The starting design was an antibody Fv set against a HicB family antitoxin, part of a type II toxin-antitoxin system from Chloroflexota. Its heavy chain supplied nearly the whole interface, reaching across both a strand surface and a helical face of the target. The structures and outcomes described here are all computed predictions, and none has been checked by experiment.

The target, possibly one domain of the full protein: MMNSAVALDEAVIPVTVDYLEQDRVYKVSCPMLPGCHAWGRTLDAAIQAMPDNVRAMIAARLANGSPVPTSLAHLRADTRLVIRVVPA

The starting design, numbered sequentially along each chain: VH: EVQLVESGGGLIQPGGSLRLSCSASEFIFDFYALTWVRQAPGKGLEWVSIIISEDFTLYADSVKGRFSISRDDSRNTLYLQMNSLRAEDTAVYYCARRPFGKSALPPDTYRPIWGQGTMVTVSS VL: QSALTQPPSASGSPGQSVTISCTGTRSDVRNLDHVSWYQQHPGKAPKLIISEVNKRPSGVPARFSGSKSGNRASLTVSGLQTEDEADYYCSSLTRSGIITVFGTGTKVTVL

Here is the predicted structure of the unmutated complex.
């Protein structure tokens, strides 16, 4: 791990992966934000769509008074979201 | 092919209650935002409610406090509990699914799907 | 106060073109980047004919096309046929991306 006096502002977003055999697509889901998914014909494409969907879900929940985990409720616009696949 | 089938409509008196169901033939519901849209006779389409997740539901102002949207993942079924029904709630009720957010899927795969509708008539 | 306004009616003869407008006047729908168009025949459920402004699903005839400019989206039916007589609705998402709004509807008559 790189140790830096100027820390990169990152947030790690755990996701789970499903493959939907009938539709031949990957579904990537964020357990911290129920209903937050991204889809792709490849896993990599689905993962790449997740950062925007996470931010959209946070914004939508905040705008409508739905719960957002405290660690995500104050995310800065310039924080980089790092997607980490975890076991289901 | 995915199909959505609504049921539970009928004739009810004002002040009564009905529960509508929407069954999906092949899909796991939790992948999509699920909505109810209604259409009064001779009128346009009106969004009624959406469920993104159990902790993220929204309602049109005209039904807030009277209607409750829910889903049962074990039965692949979406519900709309309608209480304190009024004459203006008379409509065909459609369920629909739609994506939330960006998709890396082709447009044909990531588009809304609607059911055929179920009629609710609120009349004395 | 409708978020999306459409003309109440439009008409044309077989073979002509008809264009239907959809204007976003409310600030939370003015973008129109995700507009869809639905066709509805009497007694039937709405059928999606255009999504994402100009994308036509499989099975929808090529004579249907969509476009937008500013706060106005358009559906054009070229080569009008008798089966195109129906009601047409635009729809869009509000700024939050959650709530769907529908246009006021346009009845197309084939003369």
């Amino acid at each position: 791990m790189m140790n830096s006096a100027v820390a990169l502002d990152e947030a790690v977003i755990p996701v789970t992966v499903d493959y939907l055999e009938q539709d031949r697509v990957y579904k990537v889901s964020c357990p911290m934000l129920p209903g937050c998914h991204a889809w792709g014909r490849t896993l990599d494409a689905a993962i790449q769509a997740m950062p925007d969907n996470v931010r959209a879900m946070i914004a939508a929940r905040l705008a409508n008074g739905s719960p957002v985990p405290t660690s995500l409720a104050h995310l800065r616009a310039d924080t980089r979201l790092v997607i980490r696949v975890v076991p289901a | 092919e995915v199909q959505l089938v609504e049921s539970g409509g009928g004739l009810i008196q004002p002040g009564g209650s009905l529960r509508l169901s929407c069954s999906a033939s092949e899909f796991i519901f939790d992948f999509y935002a699920l909505t109810w849209v209604r259409q009064a006779p001779g009128k346009g389409l009106e969004w009624v409610s959406i469920i993104i997740s159990e902790d993220f539901t929204l309602y049109a102002d005209s039904v807030k406090g009277r209607f409750s949207i829910s889903r049962d993942d074990s039965r692949n079924t979406l519900y709309l509990q309608m209480n304190s029904l009024r004459a203006e709630d008379t409509a065909v009720y459609y369920c629909a699914r739609r994506p939330f957010g960006k998709s890396a899927l082709p447009p044909d795969t990531y588009r809304p799907i609607w059911g055929q509708g179920t009629m609710v008539t609120v009349s004395s | 106060q409708s978020a999306l306004t459409q003309p109440p009616s439009a008409s044309g003869s077989p073979g002509q073109s008809v264009t239907i407008s959809c204007t976003g006047t409310r600030s939370d729908v003015r973008n129109l980047d995700h507009v869809s168009w639905y066709q509805q025949h009497p007694g039937k459920a709405p059928k999606l004919i255009i999504s994402e402004v100009n994308k036509r699903p499989s099975g929808v005839p090529a004579r249907f096309s969509g476009s937008k400019s500013g706060n106005r989206a358009s559906l054009t039916v070229s080569g009008l046929q008798t089966e195109d007589e129906a009601d047409y609705y635009c729809s869009s998402l509000t700024r939050s991306g959650i709530i769907t709004v529908f246009g006021t509807g346009t009845k197309v008559t084939v003369l």

On the strand side, heavy-chain F31, Y32, L105 and Y110 gathered around target W39, while heavy-chain A104 paired with its backbone. On the helical side, heavy-chain F56 lay against target M57, A60, R61, N64 and S66. Salt bridges joined heavy-chain D30, D55 and K102 to target K27, R61 and D52, respectively. The light chain contributed mainly I98, resting on target A60.

The first mutant was heavy-chain Y32F/D55Y/F100Y. Y32 had touched target W39, D55 had paired with target R61 and leaned on P67, and F100 had covered target A56 and M57. The complex was predicted to be far looser than with the starting design, which remained the working design. No reliable binding arrangement emerged. Removing the charge opposite R61 was a plausible cause, although the three mutations could not be separated.

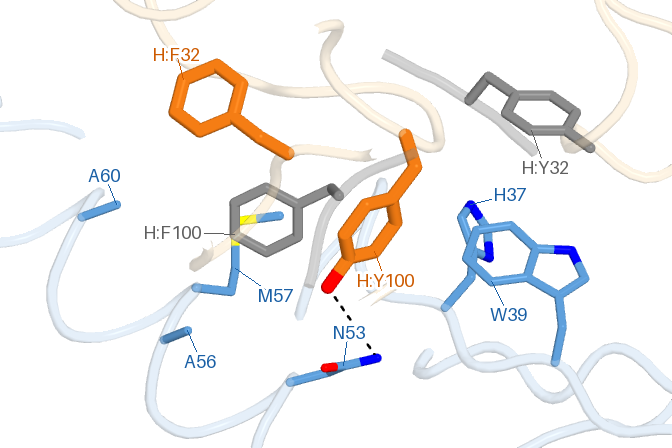
Heavy-chain F100Y and Y32F near target W39, A56 and M57, with old side chains in gray, new ones in orange and target residues in blue. Each close-up shows one of several predicted models, with close polar atoms joined by dashes; a bond that most other predictions lack is treated as absent in the text.

Heavy-chain F100W enlarged the ring lying over target A56 and M57. It was predicted to be a neutral change for binding and was not kept. The tryptophan held on to target M57 and exchanged A56 for N53, suggesting that this site had room for a larger ring but gained little from it.

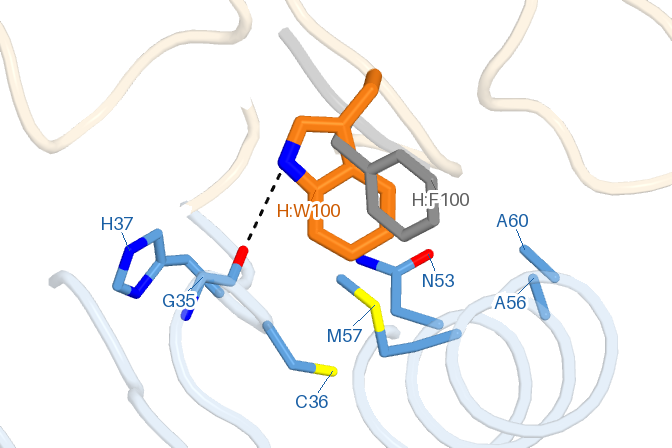
Heavy-chain F100W beside target N53, A56 and M57.

Heavy-chain D30G/F31I/G101F altered two loops. D30 had bridged to target K27 and made a backbone hydrogen bond to H37, F31 had touched target K27 and W39, and G101 had grazed target N53. Upon these mutations, the complex was expected to form far less readily, and the model could not place the binder with confidence. A bulky ring in place of glycine may have crowded CDR-H3, but the changes in CDR-H1 could equally have contributed.

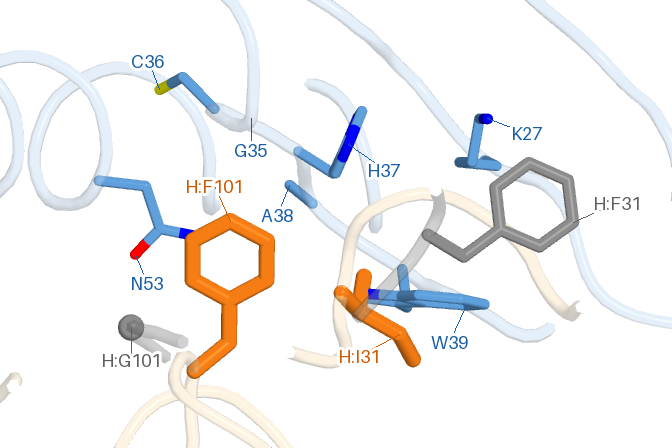
Heavy-chain F31I and G101F, laid onto the earlier design's pose, near target K27, W39 and N53.

Heavy-chain D55Q replaced the aspartate that paired with target R61 and touched P67. The variant was predicted to reduce affinity severely, and it yielded no dependable pose. Glutamine is polar but longer and uncharged, so this single mutation pointed to a need for a short, negative side chain opposite the arginine.

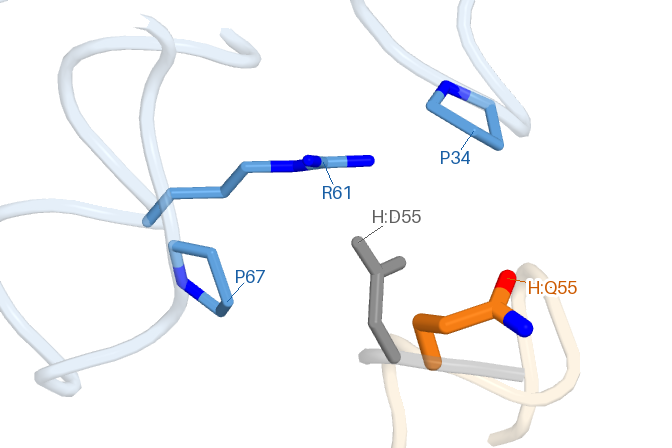
Heavy-chain D55Q with target P34, R61 and P67.

Heavy-chain Y110P exchanged a tyrosine that rested on target W39. Carrying it, the binder was predicted to bind worse than the working design. The proline made no lasting contact. Heavy-chain P99 now reached target W39, but heavy-chain F31 and Y32 lost it, and heavy-chain F56 lost target N64. Proline restricts the backbone, and the spread of these losses suggested a shift in how the loops sat.

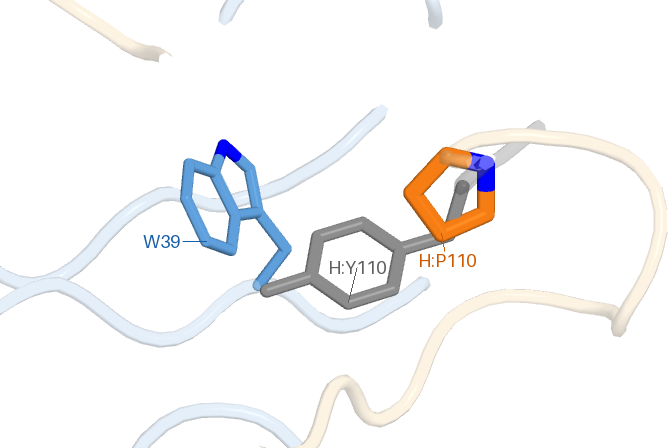
Heavy-chain Y110P and target W39.

In heavy-chain F56I/G101H/Y110F, the old residues had respectively covered the target helix around A60 and R61, brushed target N53 and touched target W39. The resulting complex was predicted to be much looser, with no trustworthy geometry to inspect. Isoleucine offers less flat surface than phenylalanine, and histidine needs more room than glycine, so either might have been responsible.

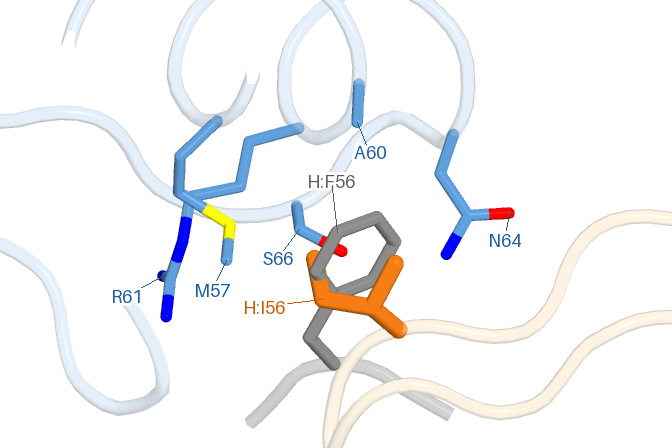
Heavy-chain F56I facing target M57, A60, R61, N64 and S66.

Heavy-chain S53N/F56Y/L105R reached both sides of the interface. S53 had hydrogen-bonded to target R61 and the backbone of P34, F56 had lain on the helix, and L105 had nestled against target V25, W39 and G40. The combination was a major predicted setback for binding, and its pose was unresolved. Putting a charge on the nonpolar strand patch, near target R41, may have been costly, though no mutation was isolated.

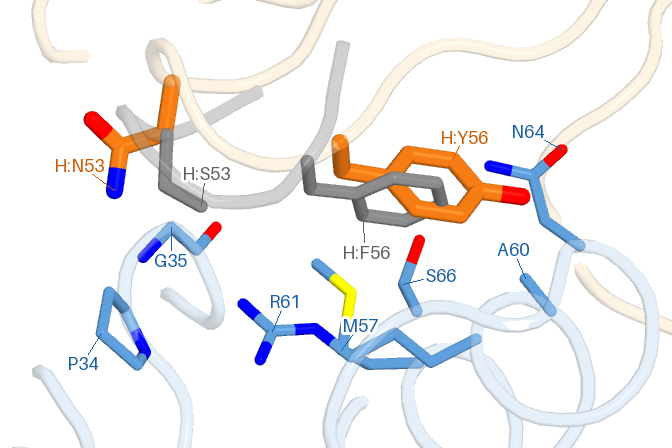
Heavy-chain F56Y and S53N near target P34, M57, A60 and R61.

Another mutant joined heavy-chain F31D/F100M with light-chain S96F. F31 had touched target K27 and W39, F100 had touched target A56 and M57, and S96 had only skimmed target A60 and N64. In the prediction the complex formed more readily, and this mutant became the working design. Light-chain F96 spread over target A59, A60 and A63. Heavy-chain D31 kept its neighbors and added a salt bridge to target K27, heavy-chain M100 made a backbone hydrogen bond to target W39, and heavy-chain K102 lost its bridge to target D52. Alanines leave a helix face shallow and nonpolar, which should suit a ring, but this mutant alone could not assign the credit.

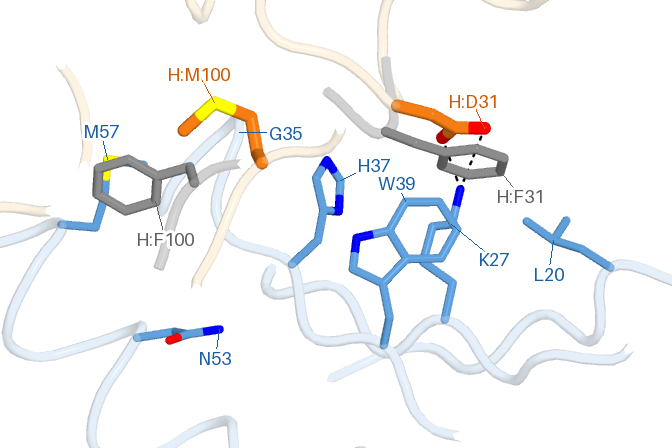
Heavy-chain F31D and F100M with target K27, W39, N53 and M57.

Heavy-chain D30H changed a residue whose only steady contact was now a backbone hydrogen bond to target H37. The variant was computed to be affinity-neutral and was not adopted. Histidine preserved the bond, as would be expected of an interaction that did not involve the side chain.

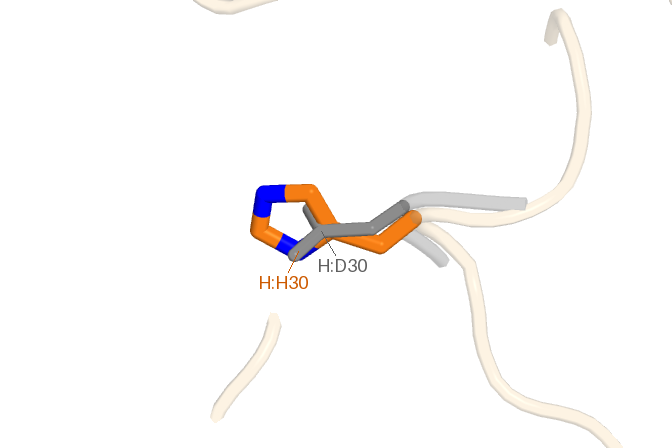
Heavy-chain D30H, with no target residue close enough to be drawn.

Heavy-chain F56I was then combined with light-chain F96L/I98V. The two phenylalanines had covered adjoining parts of the target helix, while I98 had lightly touched target M57 and A60. With these mutations, the binder was expected to bind far worse than the working design. Of the target residues, I56 retained only M57 and R61, L96 retained only A59, and V98 met A56. New contacts appeared elsewhere, but heavy-chain S53 lost target P34 and R61, and heavy-chain D31 stopped lying against target K27. The smaller side chains probably left too much of the helix uncovered.

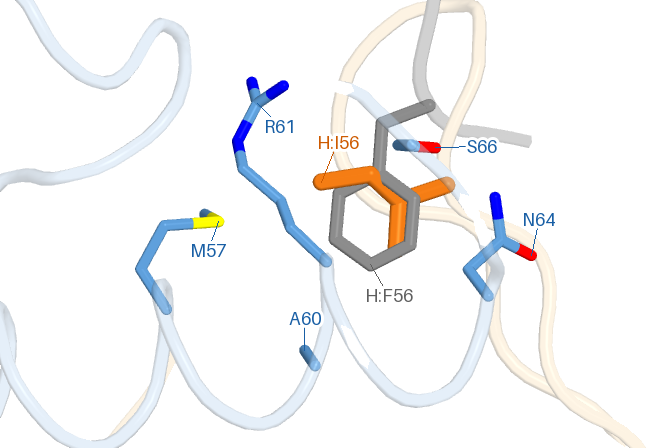
Heavy-chain F56I against target M57, A60, R61, N64 and S66.

Heavy-chain F56W/T57Q/L58Y enlarged three consecutive residues. F56 had covered the helix, T57 had made a backbone hydrogen bond to target N64, and L58 had touched that same asparagine. The complex was predicted to be far looser than with the working design, and no credible pose was found. The combined bulk may have exceeded the space between CDR-H2 and the helix.

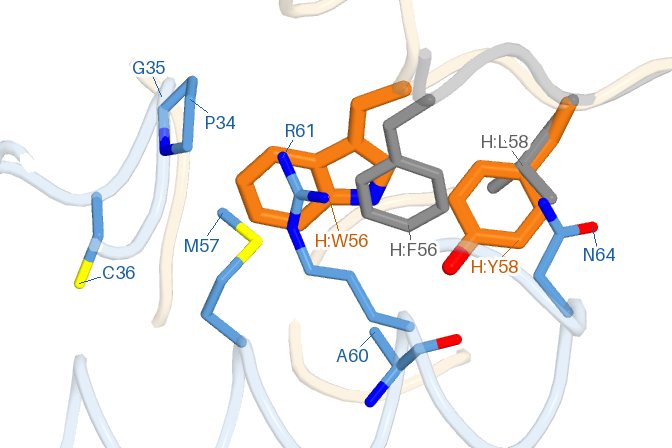
Heavy-chain F56W and L58Y, laid onto the earlier design's pose, near target M57, A60, R61 and N64.

In heavy-chain D55N/P99G/P106L, the aspartate had engaged target R61, S66 and P67, and the prolines had touched target W39 and R41, respectively. Together the mutations were a predicted setback for binding. N55 kept the backbone hydrogen bond to target S66 and the contact with P67, but not the salt bridge. G99 had no steady partner, L106 met target W39, and heavy-chain L105 lost target V25. The missing charge fitted the D55Q result, although removing two prolines may also have loosened CDR-H3.

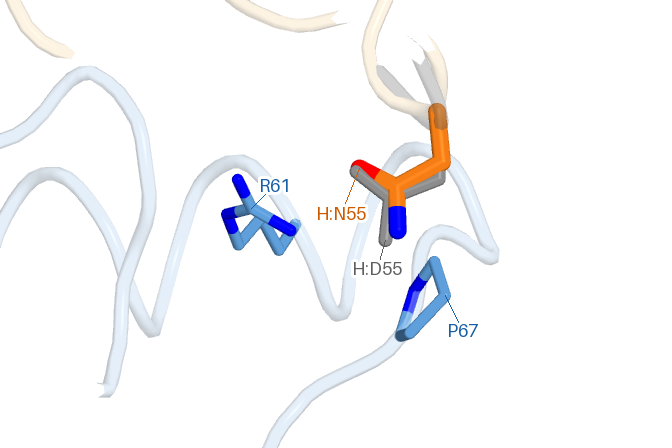
Heavy-chain D55N with target R61 and P67.

Heavy-chain S53L/D55G/F56T replaced the residues that held target R61 by a hydrogen bond, a salt bridge and an aromatic contact. The modelled complex formed much less readily. L53 touched target P34 and G35, G55 made no persistent contact, and T56 reached only target N64. None of them engaged R61 any longer, which probably accounted for much of the loss.

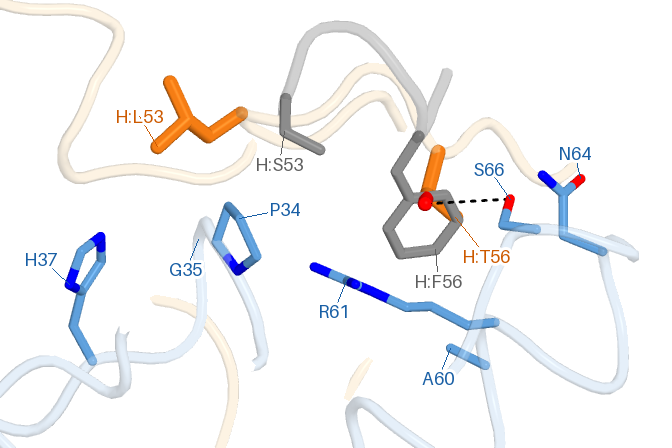
Heavy-chain F56T and S53L near target P34, G35, R61 and N64.

Heavy-chain P106E put an acid where proline had rested against target R41. The variant was predicted to leave affinity about the same and was not carried forward. The glutamate did form a salt bridge with R41. The cost of stripping water from the charges, or of losing proline's rigidity, may have offset it.

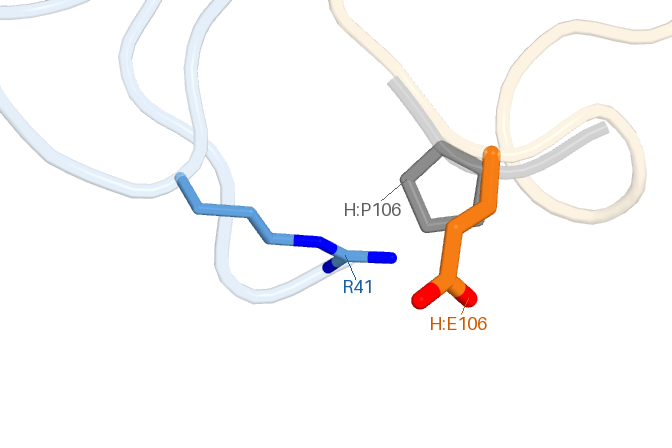
Heavy-chain P106E beside target R41.

Light-chain F96I altered the ring spanning target A59, A60 and A63. Carrying it, the binder was expected to bind worse than the working design. Isoleucine reached only target A60. Since this mutation stood alone, it suggested that the patch called for a broad side chain as well as a hydrophobic one.

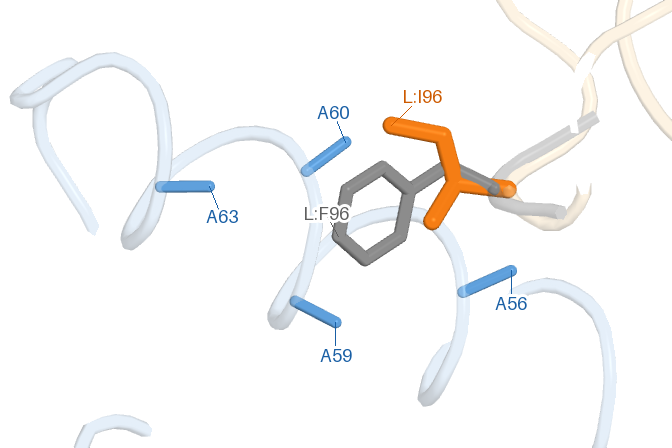
Light-chain F96I over target A59, A60 and A63.

Heavy-chain D55K reversed the charge of the residue engaging target R61, S66 and P67. The complex bearing it was predicted to be far looser. The lysine found no stable partner and heavy-chain S53 lost its hydrogen bond to target R61, although heavy-chain M100 picked up target M57. Repulsion from the arginine probably added to the loss of the salt bridge.

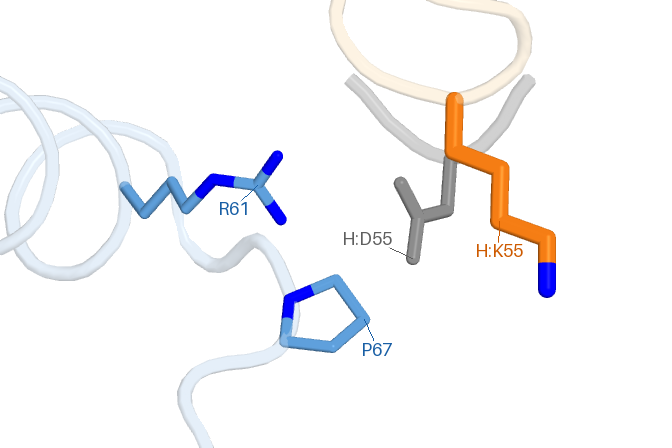
Heavy-chain D55K near target R61 and P67.

Heavy-chain D31F restored the original residue where aspartate had touched target K27 and W39 and formed a salt bridge with K27. It was a predicted improvement for binding and became the working design. The ring lay against target K27 alone. Elsewhere, heavy-chain K102 regained its bridge to target D52, heavy-chain Y110 touched target W39, and light-chain R95 made a backbone hydrogen bond to target N64. The benefit may therefore have come from better seating of the whole binder. It also implied that the earlier gain had come from the mutations accompanying F31D.

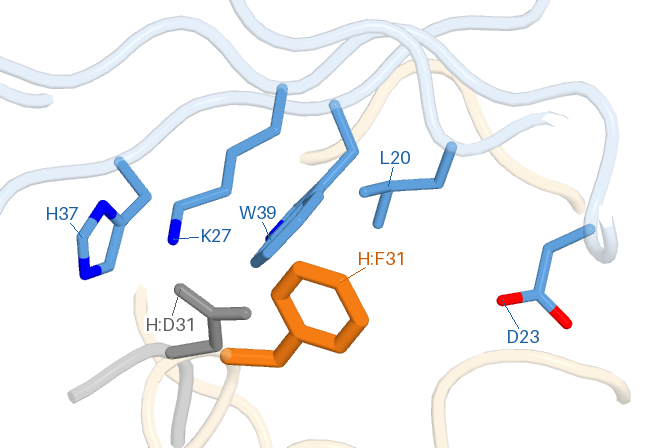
Heavy-chain D31F near target K27, H37 and W39.

This was the best design overall, differing from the start only by heavy-chain F100M and light-chain S96F. It was predicted to bind far better than the starting design, with moderate confidence in its interface. M100 made no steady contact in this model, so the contacts did not explain any share it had in the gain.

The final design: VH: EVQLVESGGGLIQPGGSLRLSCSASEFIFDFYALTWVRQAPGKGLEWVSIIISEDFTLYADSVKGRFSISRDDSRNTLYLQMNSLRAEDTAVYYCARRPMGKSALPPDTYRPIWGQGTMVTVSS VL: QSALTQPPSASGSPGQSVTISCTGTRSDVRNLDHVSWYQQHPGKAPKLIISEVNKRPSGVPARFSGSKSGNRASLTVSGLQTEDEADYYCSSLTRFGIITVFGTGTKVTVL

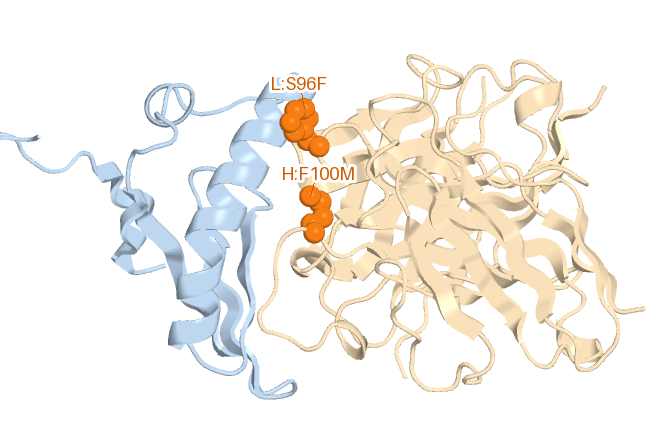
The whole final complex, with the target in pale blue, the binder in pale orange and the side chains that differ from the start as orange spheres.

For this target, the predictions favored a short acid at heavy-chain 55, opposite target R61, and a broad ring at light-chain 96, over the helical alanines. They also preferred phenylalanine to aspartate at heavy-chain 31, beside target K27. Heavy-chain S53, F56 and L105 carried much of the remaining interface and, like heavy-chain G101, appeared best left alone, though they were only ever changed in combination. Heavy-chain A104 and Y110 helped hold target W39, and heavy-chain K102 paired with target D52. Heavy-chain positions 30, 100 and 106 tolerated some variation, and an extra salt bridge was not in itself a gain. The predictions argued against neutralizing or reversing the charge facing R61, shrinking the rings on the helix, or placing proline at heavy-chain 110.